The binder covers a mixed hydrophobic and charged surface formed by the N-terminus and the C-terminal helices of its target, a response regulator transcription factor (possibly a single domain) from an unclassified Dyadobacter.

Target: MFTKREHEVLMLIGKGYNSAVIAEKLFISLETIRKHRANINKKLRQLGAEDVKLNVFAIRYANLNRSTT

Starting binder: MSEEERRNALAAETLAGARQAGIDRIRRLVREGRASAEELLAFERSLRNLERGVEIMRELVDSPRLERILRAARRLRRRVRRARRRAA

Predicted starting complex, target first:
Amino acid sequence: MFTKREHEVLMLIGKGYNSAVIAEKLFISLETIRKHRANINKKLRQLGAEDVKLNVFAIRYANLNRSTT
Amino acid sequence: MSEEERRNALAAETLAGARQAGIDRIRRLVREGRASAEELLAFERSLRNLERGVEIMRELVDSPRLERILRAARRLRRRVRRARRRAA
């Protein structure tokens, strides 16, 4: 469903980093982060979850990843 | 389990939490009996969208929780449709 890069972006959004810091941490441009966020939102629409804010989804995603260990 | 499988399982569990709350809210509003026909139609559409998302994820992940959510959503959508017809 989510690509490896989209997963990494979701994890960092869920940890509270803004896009500029995420771009720095992943060694990519801010424009590339914006593209990944747009693609994540498209997938949320495909899943019938366009009413779920990306940041809210990412917080839950990151918290669940931590608890699956 | 592969990295891709872990990402799919994580996505499925995250989606399940969000969808369960939505089903519970709609069920409560229908039980209260004050929703207009137009509002009930919107609930039907929202439930159909939820079902579509779960149907996509079930092809990627084996999740008993998503299966329960899908059955609950289908049952609730039929109830909402009946309520809408009575309100019309």
């Amino acid at each position: 469903m989510f690509t490896k890069r989209e997963h990494e972006v979701l994890m960092l959004i869920g940890k509270g980093y803004n896009s500029a810091v995420i771009a720095e941490k992943l060694f990519i441009s801010l424009e590339t982060i914006r593209k990944h966020r747009a693609n994540i939102n498209k997938k949320l629409r495909q899943l019938g979850a366009e009413d779920v804010k990306l940041n809210v989804f990412a917080i839950r995603y990151a918290n669940l990843n931590r608890s699956t260990t | 389990m592969s990295e891709e499988e872990r990402r799919n399982a994580l996505a499925a569990e995250t989606l399940a939490g969000a969808r369960q709350a939505g089903i519970d809210r709609i069920r409560r509003l229908v039980r209260e009996g004050r929703a207009s026909a137009e509002e009930l139609l919107a609930f039907e559409r929202s439930l159909r969208n939820l079902e579509r998302g779960v149907e996509i994820m079930r092809e990627l992940v084996d999740s008993p929780r998503l299966e329960r959510i899908l059955r609950a959503a289908r049952r609730l959508r039929r109830r909402v449709r009946r309520a809408r017809r009575r309100a019309a």

All structures and binding effects here are computed, not measured. The 88-residue binder reaches the target through its first two helices. Each mutant is built on the running best and compared with it. Replacements are always in the binder, and the residues they contact are always the target's.

## Mutant 1

The replacement is leucine 10 to isoleucine, where leucine rests against Tyr61, Leu64 and Asn65. All told, the variant is predicted to bind about as strongly, so the starting design stays. Isoleucine loses Leu64 but keeps the other two, apparently enough for a similarly sized hydrophobe.

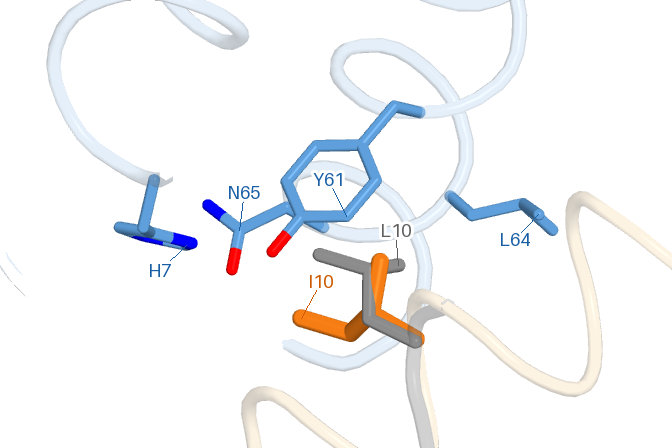
Leucine 10 to isoleucine near Tyr61, Leu64 and Asn65, with the old side chain gray, the new one orange and target residues blue. In every panel, a dashed line is a polar contact in that particular model; the text follows the consensus of the predictions, so the two can differ.

## Mutant 2

This mutant combines threonine 14 to phenylalanine, arginine 19 to threonine and arginine 52 to aspartate. Thr14 contacts Phe57, Arg60 and Tyr61; Arg19 touches Ala49, hydrogen-bonds to the Gly48 backbone and pairs with Asp51; Arg52 has no stable partner. Model output: greatly impaired binding. No reliable pose emerges. A ring may overcrowd position 14, though the replacements cannot be judged separately.

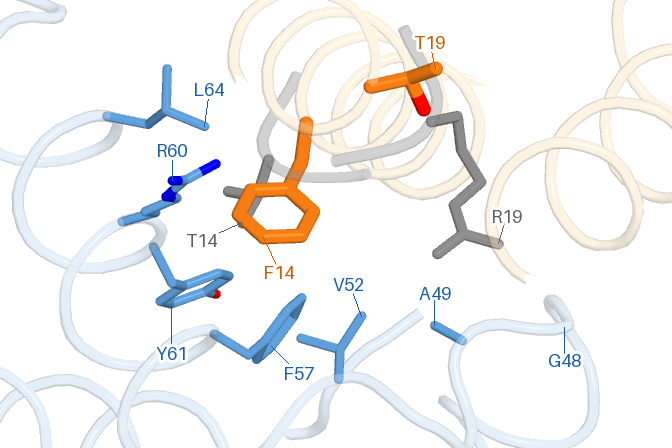
Threonine 14 to phenylalanine and arginine 19 to threonine, with target Gly48, Ala49, Phe57, Arg60 and Tyr61.

## Mutant 3

Next come glutamate 3 to glycine, asparagine 8 to methionine and leucine 15 to valine. Glu3 grazes Lys4, Asn8 hydrogen-bonds to the Met1 backbone, and Leu15 brushes Leu47, Ala49 and Phe57. When it comes to this trio, predicted binding gets much worse. The binder's placement becomes uncertain. Methionine cannot reproduce asparagine's hydrogen bond, and glycine and valine may weaken the helix.

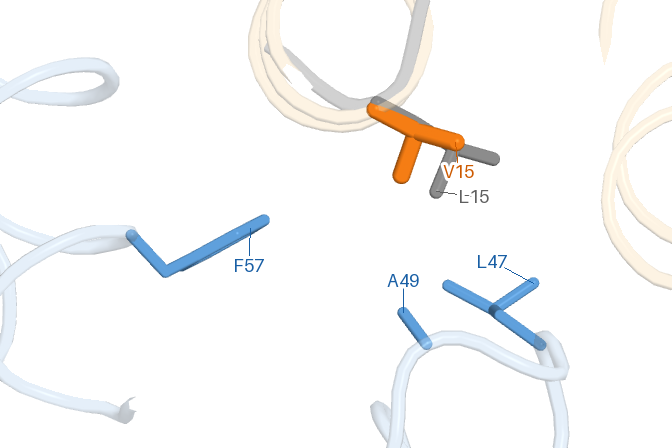
Leucine 15 to valine, with target Leu47, Ala49 and Phe57.

## Mutant 4

The replacements are leucine 10 to tryptophan, threonine 14 to methionine and leucine 60 to tryptophan. The first two sit on the patch around Tyr61, while the binder's Leu60 meets Met1. The modelled interaction suffers badly. No convincing complex forms, perhaps because three larger side chains overfill places that are already packed.

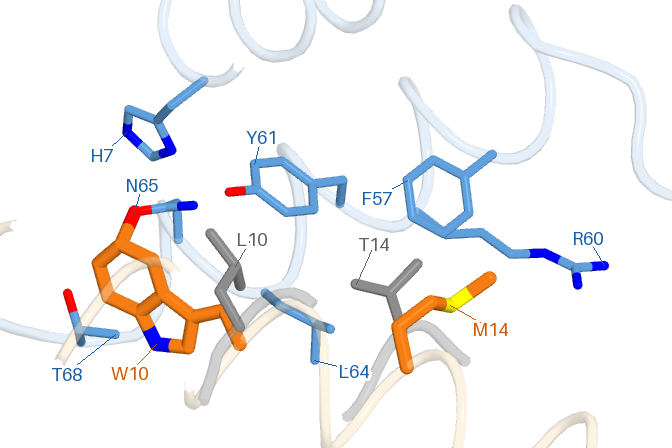
Leucine 10 to tryptophan and threonine 14 to methionine, with target Phe57, Arg60, Tyr61 and Leu64.

## Mutant 5

The second helix takes asparagine 49 to glutamine, arginine 52 to histidine and isoleucine 56 to lysine. Asn49 skims Leu47, Gly48 and Glu50, Arg52 has no lasting contact, and Ile56 leans on Leu47. All told, this variant is predicted to bind more weakly. Gln49 gains a hydrogen bond to Glu50, and His52 stays free. Lys56 still meets Leu47, and its charge may be costly beside that hydrophobe.

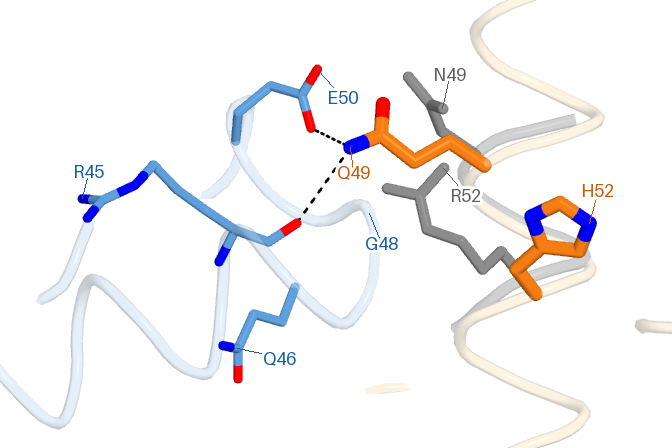
Asparagine 49 to glutamine and arginine 52 to histidine, with target Gln46, Gly48 and Glu50.

## Mutant 6

Here alanine 9 to valine accompanies alanine 18 to phenylalanine. Ala9 has no regular partner, and Ala18 only just reaches Val52 and Arg60. Model output: greatly improved binding, making this the running best. Phe18 nestles against Val52, Val56, Phe57 and Arg60, while Val9 stays off the target. The ring probably fills a hydrophobic space that alanine left open, although it is not tested alone.

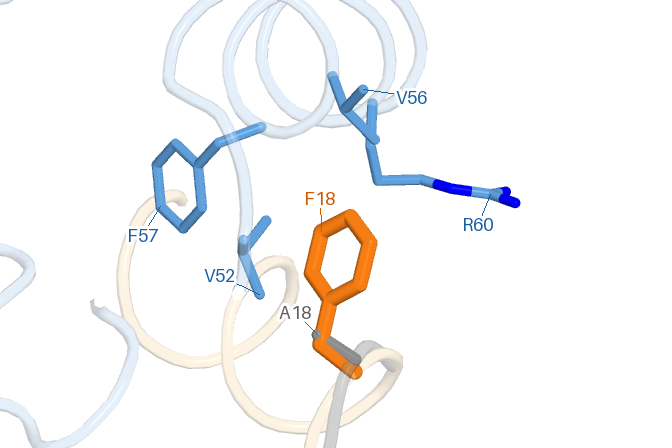
Alanine 18 to phenylalanine, with target Val52, Val56, Phe57 and Arg60.

## Mutant 7

The replacement is alanine 21 to glutamate, at a position without steady contact. With this change, predicted binding gets better, and Glu21 is carried forward. It forms a salt bridge with Arg60. The binder's Leu15 also settles onto Leu47 and Phe57, while its Arg19 trades Gly48 and Asp51 for the Leu47 backbone. The gain could come from the charge pair or these adjustments.

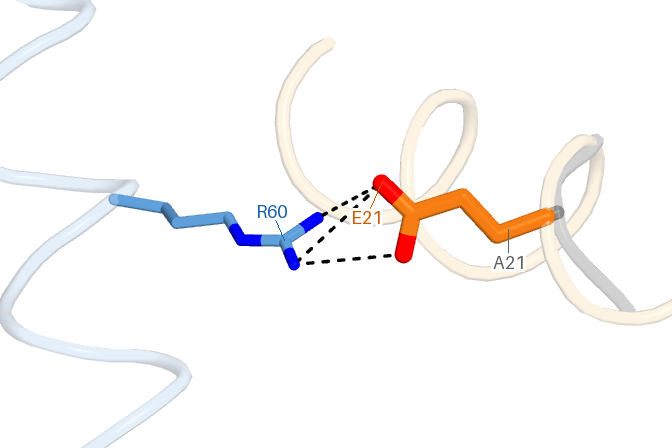
Alanine 21 to glutamate, with target Arg60.

## Mutant 8

Leucine 10 to isoleucine, beside Tyr61, Leu64 and Asn65, is paired with alanine 11 to threonine, beside Phe2. The computed interaction is essentially unaffected, and the running best stands. Ile10 loses Leu64, Thr11 adds Met1, and the binder's Arg19 returns to its earlier partners. These small exchanges may cancel.

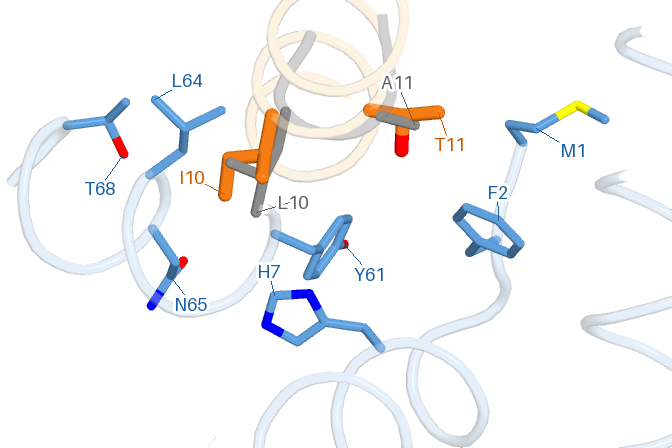
Leucine 10 to isoleucine and alanine 11 to threonine, with target Met1, Phe2, Tyr61 and Leu64.

## Mutant 9

This mutant carries arginine 7 to leucine, leucine 15 to aspartate and glutamate 21 to arginine. Arg7 hydrogen-bonds to the Phe2 backbone and lies along Thr3, Lys4 and His7; Leu15 contacts Leu47 and Phe57; Glu21 pairs with Arg60. All told, the variant is expected to bind far more weakly. It has no dependable pose. Plausible causes are a lost hydrogen bond, a charge among hydrophobes and repulsion from Arg60.

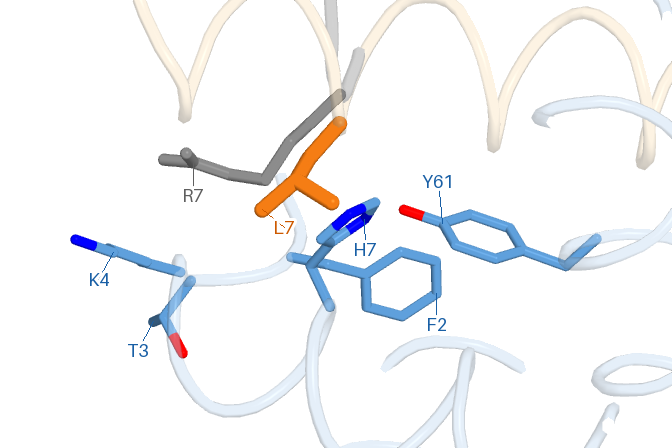
Arginine 7 to leucine, laid onto the earlier design's pose, with target Phe2, Thr3, Lys4 and His7.

## Mutant 10

Alanine 11 to threonine now comes with glutamate 13 to arginine. Ala11 touches Phe2, and Glu13 grazes Leu64. Model output: practically unaltered binding, so neither is kept. Thr11 adds Met1 and Arg13 lies against Leu64, but the binder's Leu15 loses its packing. Position 13 seems to accept either charge.

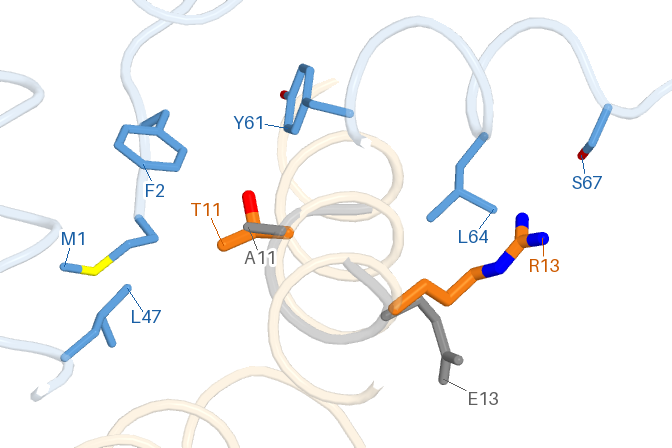
Alanine 11 to threonine and glutamate 13 to arginine, with target Met1, Phe2 and Leu64.

## Mutant 11

The replacements are alanine 11 to valine, against Phe2, and isoleucine 56 to threonine, against Leu47. For this pair, predicted binding stays roughly where it was, and neither is adopted. Both keep their partners, and the binder's Asn49 picks up Gly48. Threonine's methyl group may provide enough packing at position 56.

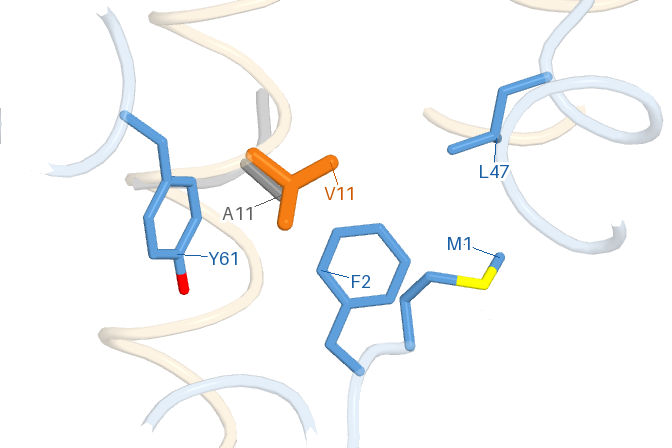
Alanine 11 to valine, with target Met1, Phe2 and Leu47.

## Mutant 12

Arginine 7 to asparagine joins leucine 10 to isoleucine and glycine 17 to isoleucine. Arg7 spans Phe2, Thr3, Lys4 and His7; Leu10 meets Tyr61, Leu64 and Asn65; Gly17 scarcely reaches Arg60. The modelled interaction suffers. Asn7 retains only His7, now hydrogen-bonded, Ile10 drops Leu64, and Ile17 contacts Arg60. Since Ile10 alone was neutral, suspicion falls on the shortened reach at 7 or the bulk at 17.

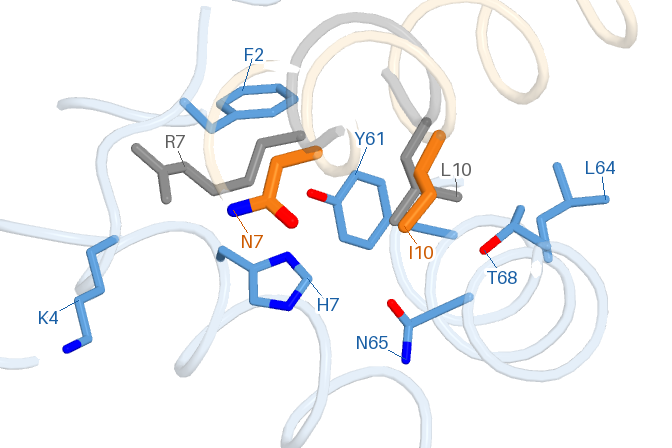
Leucine 10 to isoleucine and arginine 7 to asparagine, with target Phe2, Lys4, His7 and Tyr61.

## Mutant 13

This mutant combines arginine 6 to phenylalanine, arginine 19 to tyrosine and leucine 50 to lysine. Arg6 has no stable partner, Arg19 hydrogen-bonds to the Leu47 backbone, and Leu50 brushes Gly48. All told, the variant is predicted to bind more strongly and becomes the running best. Phe6 covers Asn65 and Thr68, Tyr19 keeps the hydrogen bond while packing against Leu47, and Lys50 pairs with Asp51. Added ring contact and complementary charge could both contribute.

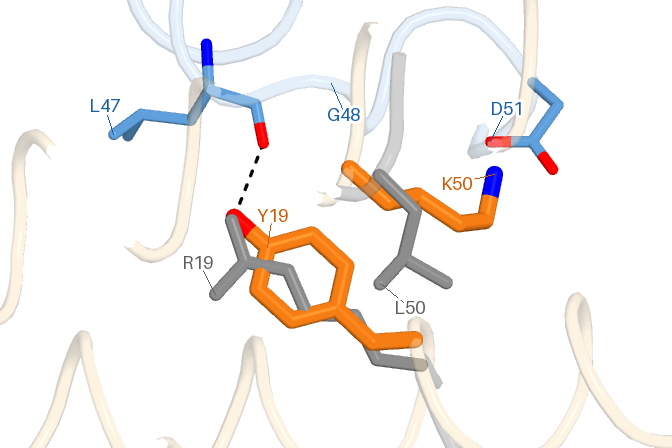
Arginine 19 to tyrosine and leucine 50 to lysine, with target Leu47, Gly48 and Asp51.

## Mutant 14

Leucine 10 to isoleucine and alanine 11 to threonine return, with arginine 74 to lysine. Leu10 touches Tyr61, Leu64 and Asn65, Ala11 touches Phe2, and Arg74, in the third helix, has no steady partner. Model output: little change in binding, so the running best remains. Ile10 adds Thr68, Thr11 adds Met1 and Lys74 stays free. The extra contacts appear to be worth little.

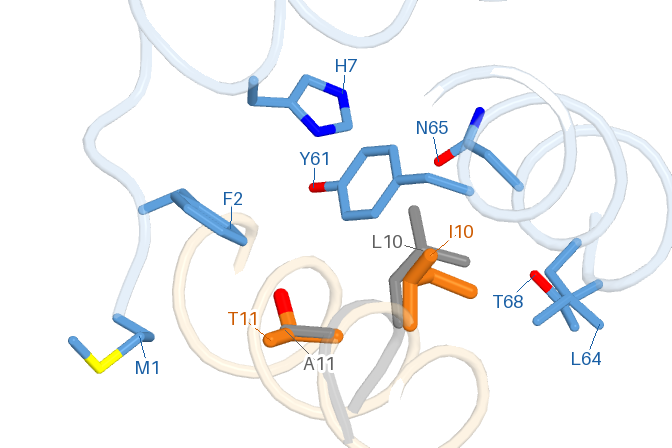
Leucine 10 to isoleucine and alanine 11 to threonine, with target Met1, Phe2, Tyr61 and Thr68.

## Mutant 15

Glutamate 21 to glutamine alters the residue paired with Arg60. Here predicted binding stays about level, and glutamate is retained. Gln21 makes no lasting contact, while the binder's Lys50 gains a hydrogen bond to the Gly48 backbone. The salt bridge thus looks dispensable in this design, and may not fully explain the earlier gain.

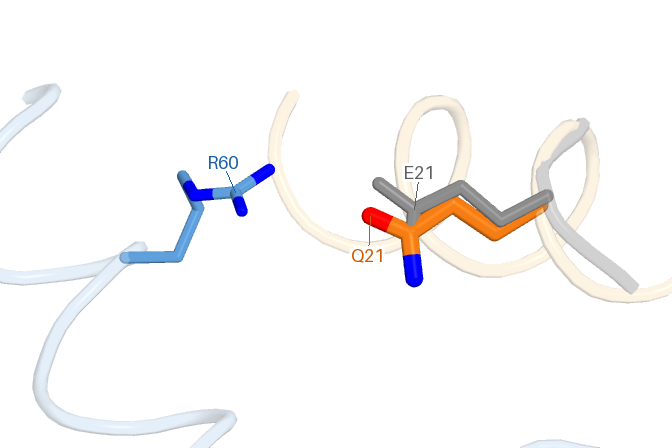
Glutamate 21 to glutamine, with target Arg60.

## Mutant 16

The replacement is alanine 11 to leucine, next to Phe2. The computed interaction is about the same, so alanine stays. Leu11 also reaches Met1, Leu47 and Phe57, but the binder's Met57 loses Met1. As with threonine and valine, the site seems to have room without rewarding added size.

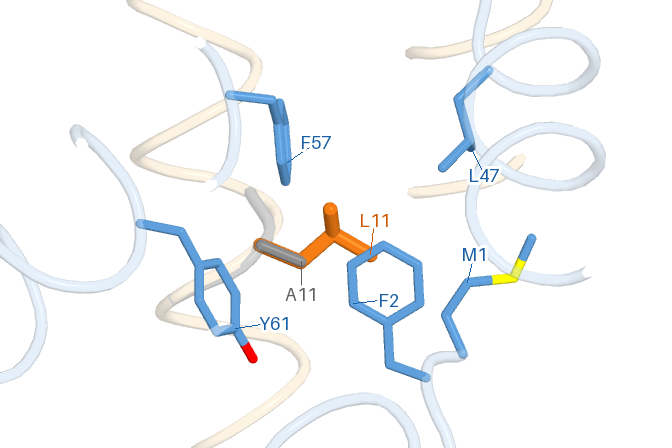
Alanine 11 to leucine, with target Met1, Phe2, Leu47 and Phe57.

## What the target wants

The overall best is mutant 13, carrying Phe6, Val9, Phe18, Tyr19, Glu21 and Lys50. It has a confidently modelled interface and is predicted to bind far better than the starting design.

Final binder: MSEEEFRNVLAAETLAGFYQEGIDRIRRLVREGRASAEELLAFERSLRNKERGVEIMRELVDSPRLERILRAARRLRRRVRRARRRAA

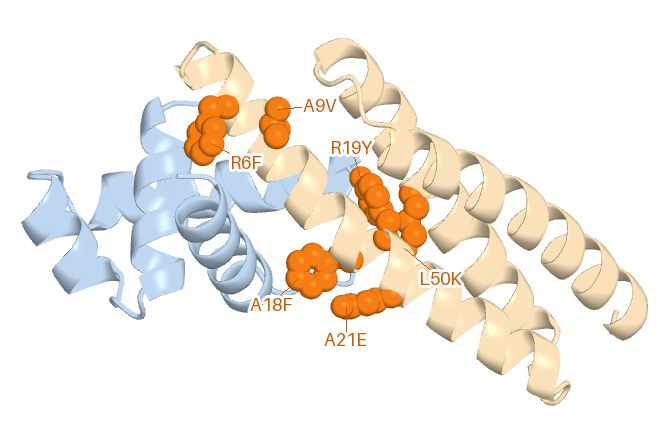
The final complex, with the target pale blue, the binder pale orange and side chains that differ from the start as orange spheres.

The predictions favor a hydrophobic core: binder Phe18 against target Val52, Val56, Phe57 and Arg60, supported by leucine or isoleucine at 10, compact Thr14 and Leu15. Binder Ile56, Met57 and Leu60 cover target Leu47 and Met1, and small or aliphatic residues suffice at 11.

Around that core, they favor binder Arg7, Asn8 and Tyr19 hydrogen-bonding to the target backbone, and a ring at 6 over target Asn65 and Thr68. Binder Lys50 and Arg25 complement target Asp51, binder Asn49 bonds to target Glu50, and position 21 takes glutamate or glutamine near target Arg60.

The apparent things to avoid, all inferred from combined replacements, are extra bulk at binder positions 10, 14 and 60, charge at 15 or 56, a positive residue at 21, and loss of the backbone hydrogen bonds from 7 and 8.